# Side-chain replacements in an antibody Fv modelled against a DUF86 domain-containing protein

The target is a DUF86 domain-containing protein from Bacteria candidate phyla.

Target sequence: MFLGLFGGNKSSERGRRATTGFLKPYDKARITSEWGRIEQLVSAGSPSAIKEAVLAADKLLDYALAQISSGETMGERLKNSFSAFPRDVYQGLWDAHKARNAMVHEINYDLSVLMAKEVLGKFKRGFMALGASLSN

Starting Fv, with the heavy chain (HC) and light chain (LC) each numbered sequentially: VH: EVQLVESGGGLVQPGGSLRLSCAASGFTISSYLMVWVRQAPGKGLEWVAFIFPYDSDTYYADTMKGRFTISRDNSKNTLYLQMNSLRAEDTAVYYCTRHDGYPFGFDVWGQGTLVTVSS VL: DIQMTQSPSSLSASVGDRVTITCSASSSVLNLYWYQQKPGKSPKPWIYRASNLDSGVPSRFSGSGSGTDFTLTISSLQPEDFATYYCQHNGPKSFTFGQGTKVEIK

Structure prediction before any mutation:
């Protein structure tokens, strides 16, 4: 069973434990599987499916970061994980998370399908840098 | 060639102030995690302050909190350390260094600048 | 905060000796780095992510360990290896160095 269930269990409260800084094989397999579902949303191609894919990718990154980093929030875990990624990949993740936040919080923010696919590409490179096997 | 060059060290009385500069060449400081590290005579390395490039937040070791300010001028590609309310225990060589995040860590160091706090 | 303790604080050794320096953390660390510093010089990057030699570091150096216990080993000490070696860890909002291990000529 996926730790903490996707329903927002207490995964954020586990951030005080020391971590190894690497994903375990089980976590990599979970990320690969969940990314497959995100790719199905992208293939559906509607604006609403693409936005849902961005939200799911951000939530999946939060899960991954919780395995390798401390912090009470996704933003804190992302900040605390700067040394887990090559600099260009980390910049992409930072920007992707900011885009997701803008999409959720700003009334006038609208993420085009092309921009959302770019954001998803940034998340994908982050998962690959953590060792997840993802197809192109 | 990637280089960091510190300047601004010298002799200063307790309670005084000093501003250190670190001129960078061969890379853009706003893209890197820039750090001041100091070393008291005959002692080990101690981090002082850093600026996080992705949101520009600044962080300080507890012993410097409220007395030191890290900043940068991106147009001059220069990092600064403003040191106020200096104490004898602040006497050290101050190094400017960059952290690449991954994989190498502190991969470029300046030669250091000596700050001596003495009456 | 994670405490980093190096052992020994200093050692005396002869050219050709095998030297081992340890770095112990109070809890697991993600990435551990080693730096070499000679008197009057700035630190040099030496070993990154516990076991990878930085560019130009001689193959007689090796690093190992994970979790809380790490070592730097010099298989056959050379005259240019007499220096102080520091381990270092990235904290969430801090950078922690070990206190250093000084390797001296005997």
């Amino acid at each position: 069973m996926f730790l903490g269930l996707f329903g927002g269990n207490k995964s954020s409260e586990r951030g005080r434990r020391a971590t190894t800084g690497f994903l375990k094989p089980y976590d990599k397999a979970r990320i690969t599987s969940e990314w497959g579902r995100i790719e199905q949303l992208v293939s559906a191609g509607s604006p609403s499916a693409i936005k849902e894919a961005v939200l799911a990718a951000d939530k999946l990154l939060d899960y991954a970061l919780a395995q390798i980093s401390s912090g009470e929030t996704m933003g804190e875990r992302l900040k605390n994980s700067f040394s887990a990624f090559p600099r260009d990949v980390y910049q992409g993740l930072w920007d992707a998370h900011k885009a997701r936040n803008a999409m959720v919080h700003e009334i006038n923010y609208d993420l085009s399908v092309l921009m959302a696919k770019e954001v998803l590409g940034k998340f994908k490179r982050g998962f690959m840098a953590l060792g997840a096997s993802l197809s192109n | 060639e990637v280089q960091l060059v510190e300047s601004g060290g010298g002799l200063v009385q307790p309670g005084g102030s000093l501003r250190l500069s670190c001129a960078a060449s061969g890379f853009t400081i706003s893209s890197y995690l820039m750090v001041w590290v100091r070393q008291a005579p005959g002692k080990g390395l101690e981090w002082v302050a850093f600026i996080f490039p992705y949101d520009s937040d600044t962080y300080y070791a507890d012993t410097m909190k409220g007395r030191f300010t890290i900043s940068r001028d991106n147009s001059k590609n220069t990092l600064y350390l403003q040191m106020n309310s200096l104490r004898a225990e602040d006497t050290a060589v101050y190094y400017c260094t960059r952290h690449d995040g991954y994989p190498f860590g502190f991969d470029v160091w300046g030669q250091g600048t000596l700050v001596t706090v003495s009456s | 905060d994670i405490q980093m303790t190096q052992s020994p604080s200093s050692l005396s050794a002869s050219v050709g000796d095998r030297v081992t320096i340890t770095c112990s953390a109070s809890s697991s660390v993600l990435n551990l780095y080693w730096y070499q510093q000679k008197p009057g010089k700035s630190p040099k990057p030496w070993i990154y992510r516990a076991s990878n030699l930085d560019s130009g570091v001689p193959s007689r150096f090796s690093g190992s360990g994970s979790g809380t216990d790490f070592t730097l080993t010099i298989s056959s000490l050379q005259p240019e290896d007499f220096a102080t070696y520091y381990c270092q860890h990235n904290g969430p909002k801090s950078f922690t160095f070990g206190q250093g291990t000084k390797v001296e000529i005997k």

All structures are predicted, and every binding outcome is computed from them rather than measured.

(1) The first candidate carries LC K93A in CDR-L3, where the lysine has no steady target contact. The replacement is predicted to boost binding over the starting design and becomes the reference. LC Ala93 only grazes target Asn80, but HC His99 now packs on target Phe82 and LC Asn90 hydrogen-bonds to target Ser83, while LC Pro92 leaves Asn80. Removing a long, charged side chain may let the loop settle better.

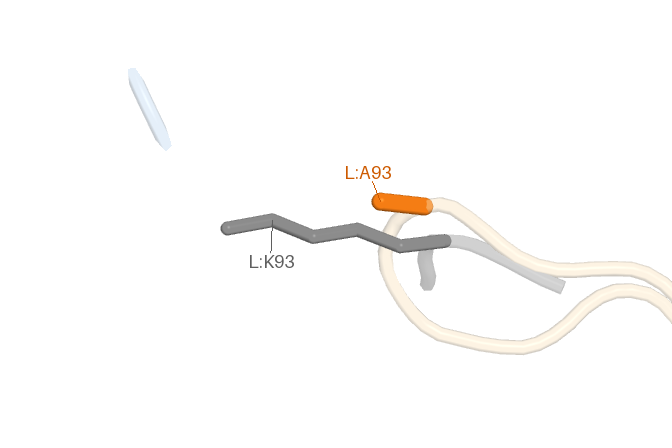
LC K93A, with no target residue near enough to draw; close-ups show the old side chain in gray, the new in orange and target residues in blue. Throughout, dashed lines are the polar contacts of just the one model drawn; the discussion ignores those that don't recur across predictions.

(2) LC N90D changes a CDR-L3 asparagine that packs on target Phe82 and hydrogen-bonds to Ser83. A boost in binding is predicted, and this candidate becomes the reference. The aspartate keeps the Ser83 bond but not the Phe82 packing. In a shifted pose, HC Asp100 forms a salt bridge with target Arg87, and HC Tyr102 makes a backbone-to-backbone hydrogen bond with target Phe85. The benefit may come from this repositioning.

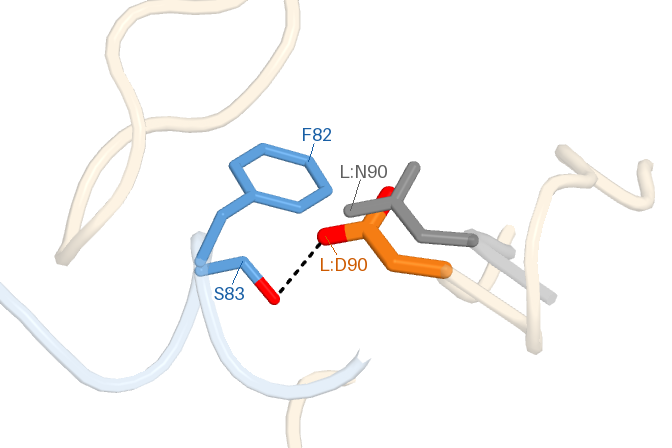
LC N90D beside target Phe82 and Ser83.

(3) This candidate pairs LC S28T in CDR-L1 with LC G91L in CDR-L3. The serine brushes target Ala18 and Thr20, and the glycine has no steady contact. Together they are predicted to boost binding, and both enter the reference. LC Thr28 makes no steady contact, whereas LC Leu91 packs on target Phe22 and Ala84. The pose shifts, adding packing of LC Leu30 on target Phe22, HC Phe50 on Phe2 and HC His99 on Ser83. Added hydrophobic burial is a plausible cause, although neither replacement is tested alone.

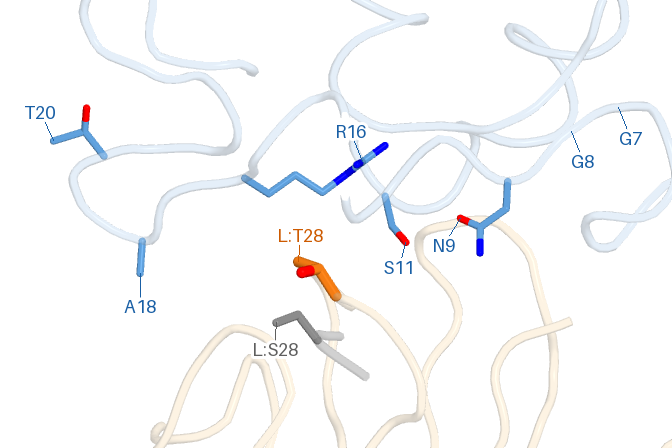
LC S28T with nearby target residues including Arg16, Ala18 and Thr20.

(4) LC S94N replaces a CDR-L3 serine with no steady target contact. Predicted binding is essentially unchanged, so the reference stays. The asparagine also finds no partner. As the pose shifts, LC Pro92 reaches target Ser69 and Ser70 and HC Tyr54 reaches Phe82, but HC Phe50 leaves target Phe2, LC Phe95 leaves Phe82 and the HC Tyr54 backbone bond to Trp94 breaks. These changes appear to cancel.

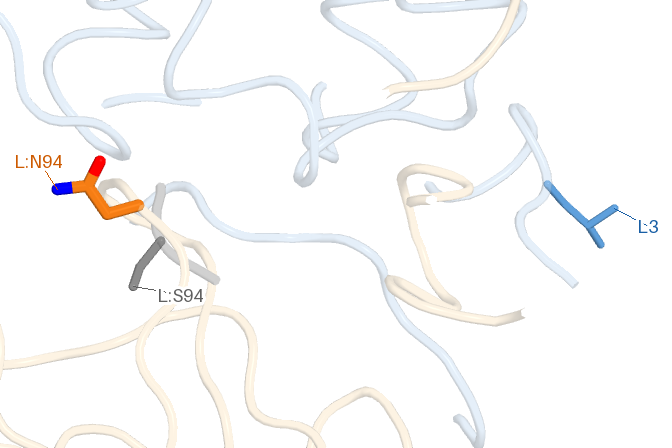
LC S94N near target Leu3.

(5) HC L33D in CDR-H1 is combined with HC Y54D in CDR-H2. The leucine packs on target Phe82, while the tyrosine packs on target Tyr90, Gln91 and Trp94 and bonds to Trp94 through its backbone. The pair is predicted to diminish binding sharply and is dropped. No reliable pose emerges. Burying carboxylates against aromatic surfaces is probably costly, but the share of each replacement is unknown.

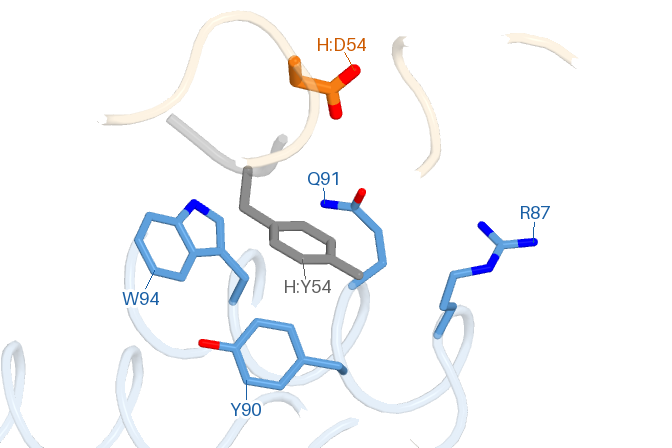
HC Y54D, laid onto the earlier design's pose, with target Arg87, Tyr90, Gln91 and Trp94.

(6) The next candidate contains HC G101P and LC L91I. The CDR-H3 glycine lightly touches target Phe82, Ser83, Phe85 and Arg87, and the CDR-L3 leucine packs on Phe22 and Ala84. Predicted binding is greatly diminished, and neither is kept. The pose moves: HC Pro101 packs on target Ser83, LC Ile91 has no steady contact, and HC Tyr102 leaves Ala84. Proline may distort its loop, or isoleucine's earlier branch point may spoil the fit; the effects cannot be separated.

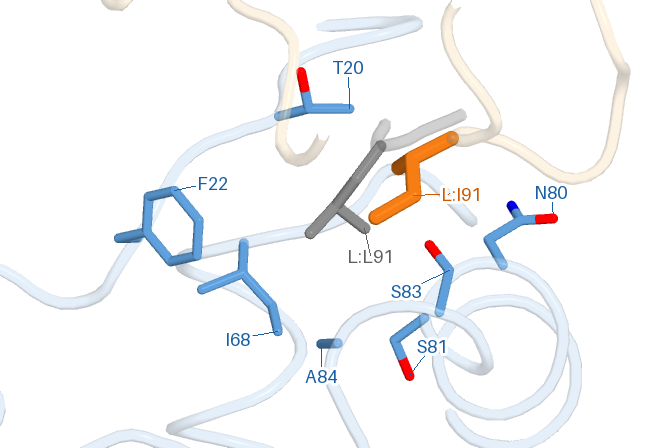
LC L91I with target residues including Phe22, Ser83 and Ala84.

(7) HC F52L alters a CDR-H2 phenylalanine that packs on target Lys79, Phe82, Tyr90 and Trp94. Leucine is predicted to diminish binding severely, leaving the reference in place. The complex cannot be modelled with confidence, so new contacts are unknown. Hydrophobicity alone seems insufficient in this aromatic cluster, which probably needs the breadth of a flat ring.

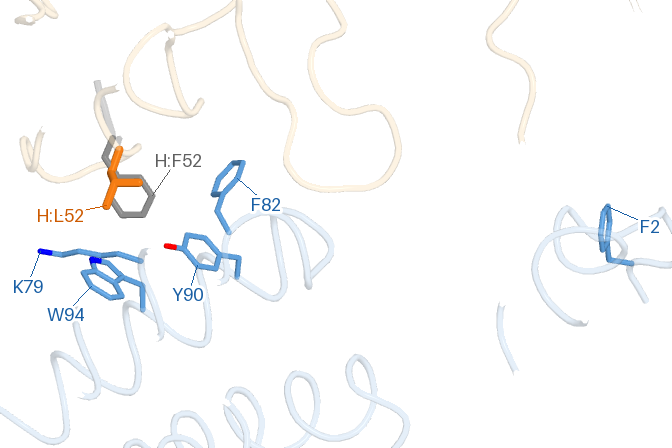
HC F52L with target Phe2, Lys79, Phe82, Tyr90 and Trp94.

(8) In CDR-H3, HC H99F replaces a histidine packed on target Phe82 and Ser83. The candidate is predicted to diminish binding greatly and is set aside. The phenylalanine retains only Phe82. The shifted pose loses the HC Tyr102 backbone bond to target Phe85, along with packing of LC Leu91 on Phe22 and HC Phe50 on Phe2. Histidine's smaller, polar ring likely fits better beside the serine.

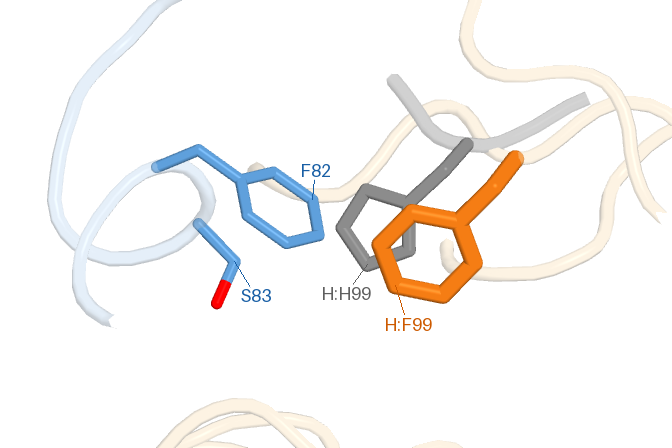
HC H99F beside target Phe82 and Ser83.

(9) HC Y102I changes the CDR-H3 tyrosine that packs on target Phe22, Ala84, Phe85 and Pro86 and bonds backbone to backbone with Phe85. Binding is predicted to be much diminished, and the tyrosine stays. In a shifted pose, isoleucine preserves the backbone bond and packs on target Ser83, Ala84 and Phe85, but misses Phe22 and Pro86. The ring's reach across these nonpolar residues probably matters.

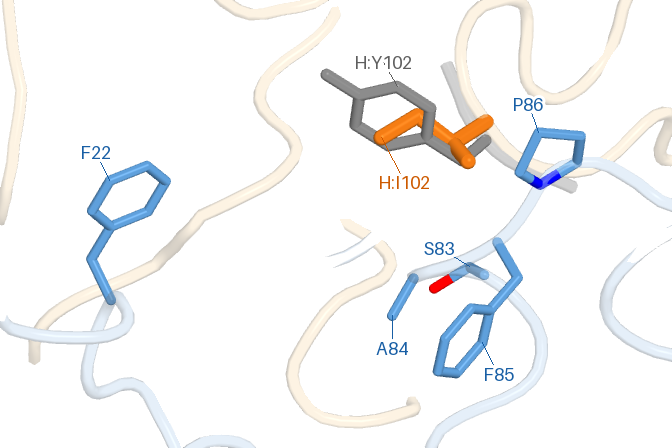
HC Y102I with target Phe22 and Ser83 through Pro86.

(10) HC H99Y in CDR-H3 accompanies LC F95Y in CDR-L3. Both original residues pack on target Phe82, and the histidine also on Ser83. This combination is predicted to diminish binding strongly and is discarded. HC Tyr99 keeps only Phe82, which LC Tyr95 now merely skims. The pose shifts, breaking backbone hydrogen bonds from HC Tyr54 to target Trp94, HC Tyr102 to Phe85 and LC Asp90 to Ser83. As in candidate 8, a larger ring at HC 99 may crowd the site; the effect of LC F95Y alone is unresolved.

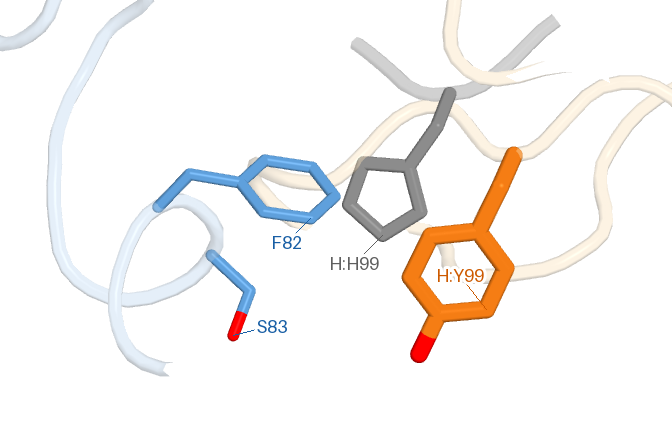
HC H99Y beside target Phe82 and Ser83.

(11) This candidate joins HC G101V in CDR-H3 to LC S27D in CDR-L1. The glycine lies lightly against target Phe82, Ser83, Phe85 and Arg87, while the serine has no steady contact. Predicted binding diminishes steeply, so neither advances. No dependable pose is obtained. Together with candidate 6, this suggests that HC 101 needs glycine's small size or flexibility, although both tests include a second replacement.

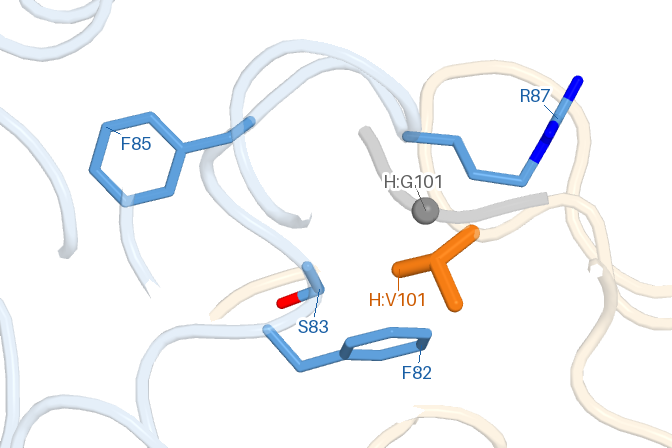
HC G101V with target Phe82, Ser83, Phe85 and Arg87.

(12) HC Y54R replaces the CDR-H2 tyrosine that rests on target Tyr90, Gln91 and Trp94, with a backbone bond to Trp94. Arginine is predicted to diminish binding drastically and is not adopted. The model settles on no trustworthy pose. A flexible, charged side chain is probably a poor substitute for a ring on this largely aromatic patch, consistent with the aspartate in candidate 5.

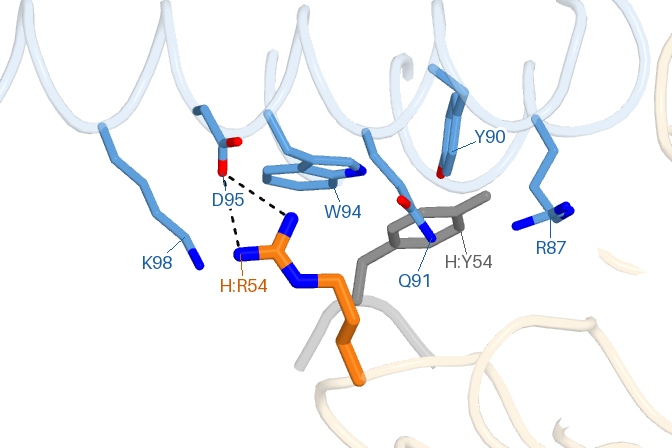
HC Y54R with target residues including Tyr90, Gln91, Trp94 and Lys98.

(13) LC D90S shortens the CDR-L3 aspartate, which packs on target Ser83 and hydrogen-bonds to it through side chain and backbone. The prediction leaves binding about level, and the reference is retained. Serine keeps these hydrogen bonds. With a pose shift, LC Leu91 gains target Ile68 and Ser81 and LC Ala93 forms a backbone bond with Asn80, while HC His99 leaves Ser83 and HC Asp100 loses its Arg87 salt bridge. A negative charge at LC 90 thus seems dispensable.

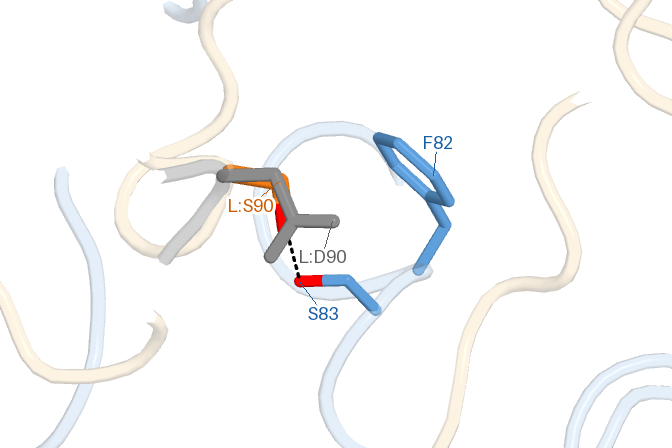
LC D90S beside target Phe82 and Ser83.

(14) LC N31Y changes a CDR-L1 asparagine that hydrogen-bonds to both the backbone and side chain of target Ser83. The replacement is predicted to diminish binding substantially and is not carried forward. Tyrosine packs on target Ser83 and Ala84 without those bonds. Although LC Arg49 picks up the Ser83 backbone, the shifted pose pulls HC His99 off Ser83 and LC Leu30 off Phe22. Bulk apparently cannot stand in for a compact hydrogen-bonding amide.

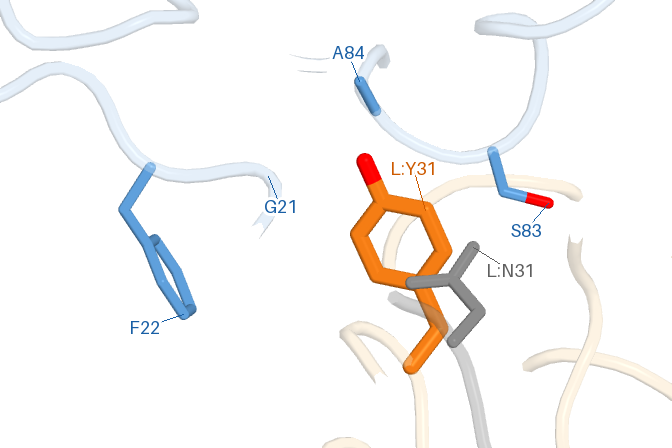
LC N31Y with target Gly21, Phe22, Ser83 and Ala84.

(15) LC P92V replaces a CDR-L3 proline that has no steady contact in the reference. Valine is predicted to diminish binding, so proline remains. The new side chain just reaches target Ser70 and Asn80. The pose shifts and LC Thr28 gains target Thr20, but LC Leu91 leaves Phe22, LC Ala93 leaves Asn80 and HC His99 leaves Ser83. Proline may act indirectly, holding the loop so that its neighbours can pack.

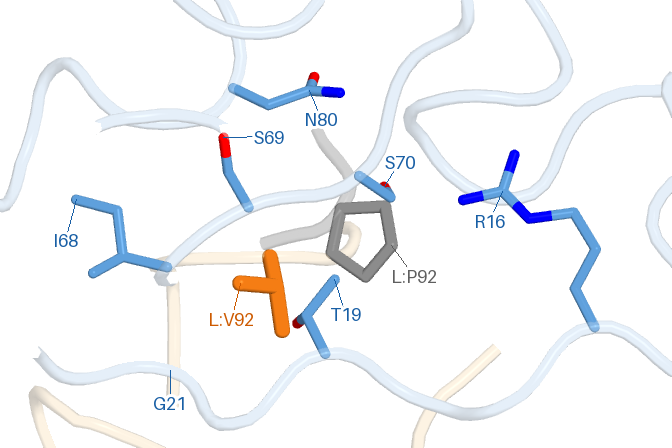
LC P92V with target residues including Ile68, Ser69, Ser70 and Asn80.

(16) HC F52Y adds a hydroxyl to the CDR-H2 ring that contacts target Lys79, Phe82, Tyr90 and Trp94. Predicted binding is heavily diminished, and the reference stands. Tyrosine packs on target Lys79 and bonds to its backbone, but loses the aromatic partners. In the altered pose, HC Tyr54 trades its backbone bond to target Trp94 for a bond to Gln91, and HC Tyr59 loses its bond to Lys79. Accommodating the hydroxyl probably displaces the ring from the cluster.

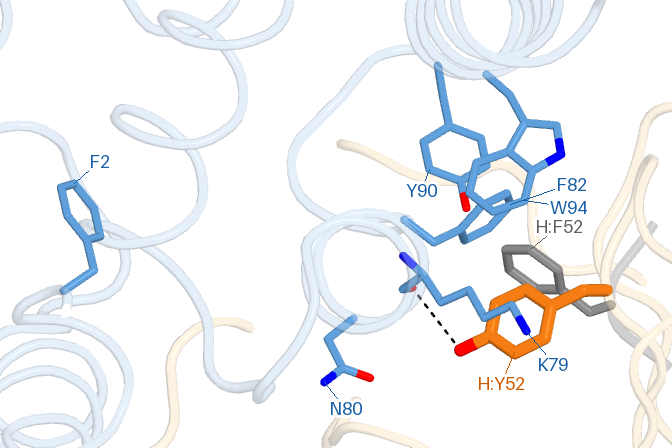
HC F52Y with target residues including Lys79, Phe82, Tyr90 and Trp94.

(17) LC A93D replaces the CDR-L3 alanine, which packs on target Asn80 in the reference. The candidate is predicted to diminish binding and is not kept. Aspartate makes no steady contact. The pose shifts, bringing LC Pro92 onto target Asn80 while HC Phe50 leaves Phe2, HC His99 leaves Ser83 and LC Asp90 loses its backbone bond to Ser83. Since alanine outperforms both lysine and aspartate, a small, uncharged residue seems to suit this position.

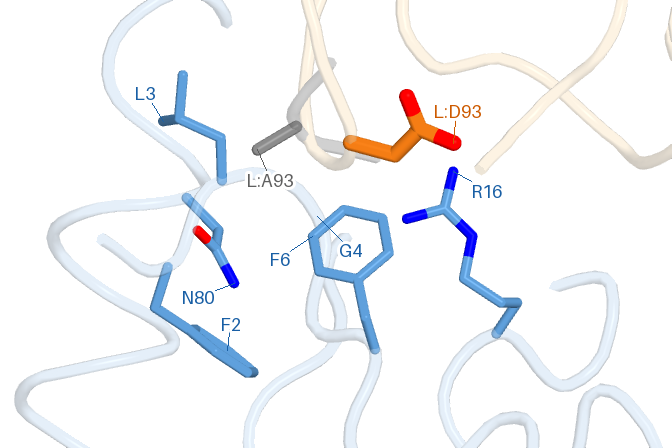
LC A93D with target residues including Phe2, Leu3, Arg16 and Asn80.

The best design is candidate 3, which carries LC S28T, N90D, G91L and K93A with an unchanged HC. Its interface is modelled with confidence, and it is predicted to boost binding greatly over the starting design.

Final sequence: VH: EVQLVESGGGLVQPGGSLRLSCAASGFTISSYLMVWVRQAPGKGLEWVAFIFPYDSDTYYADTMKGRFTISRDNSKNTLYLQMNSLRAEDTAVYYCTRHDGYPFGFDVWGQGTLVTVSS VL: DIQMTQSPSSLSASVGDRVTITCSASSTVLNLYWYQQKPGKSPKPWIYRASNLDSGVPSRFSGSGSGTDFTLTISSLQPEDFATYYCQHDLPASFTFGQGTKVEIK

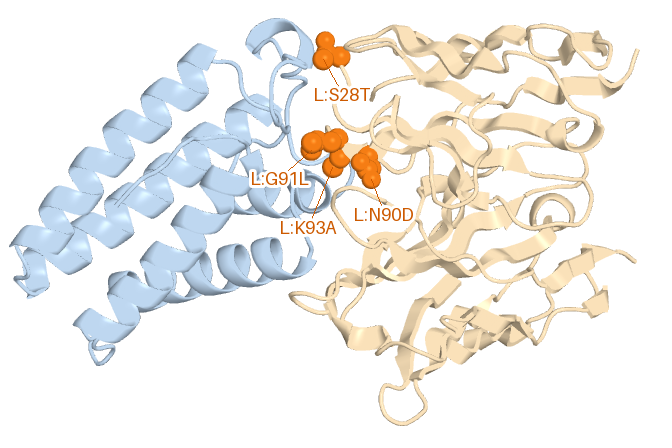
The whole final complex, with the target in pale blue, the binder in pale orange and side chains that differ from the start as orange spheres.

For this target, the predictions favor aromatic packing around a compact, polar centre. Target Phe82, Tyr90 and Trp94 are best met by phenylalanine at HC 52, with tyrosine at HC 54 covering Tyr90, Gln91 and Trp94. HC Leu33 and LC Phe95 also pack on Phe82. Target Phe22 and Ala84 through Pro86 favor the broad ring of HC Tyr102, with LC Leu91 adding nonpolar contact. Target Ser83 suits histidine at HC 99 and small hydrogen-bonding partners: asparagine at LC 31 and aspartate or serine at LC 90. Target Lys79 pairs with HC Asp55 and Asp57, and Arg87 with HC Tyr32 and Asp100, although these binder positions are not varied.

The predictions also favor proline at LC 92, alanine at LC 93 and, less certainly, glycine at HC 101. They argue against charge at HC 54 or LC 93, larger rings at HC 99 or LC 31, aliphatic substitutes at HC 52 or HC 102, and even an added hydroxyl at HC 52.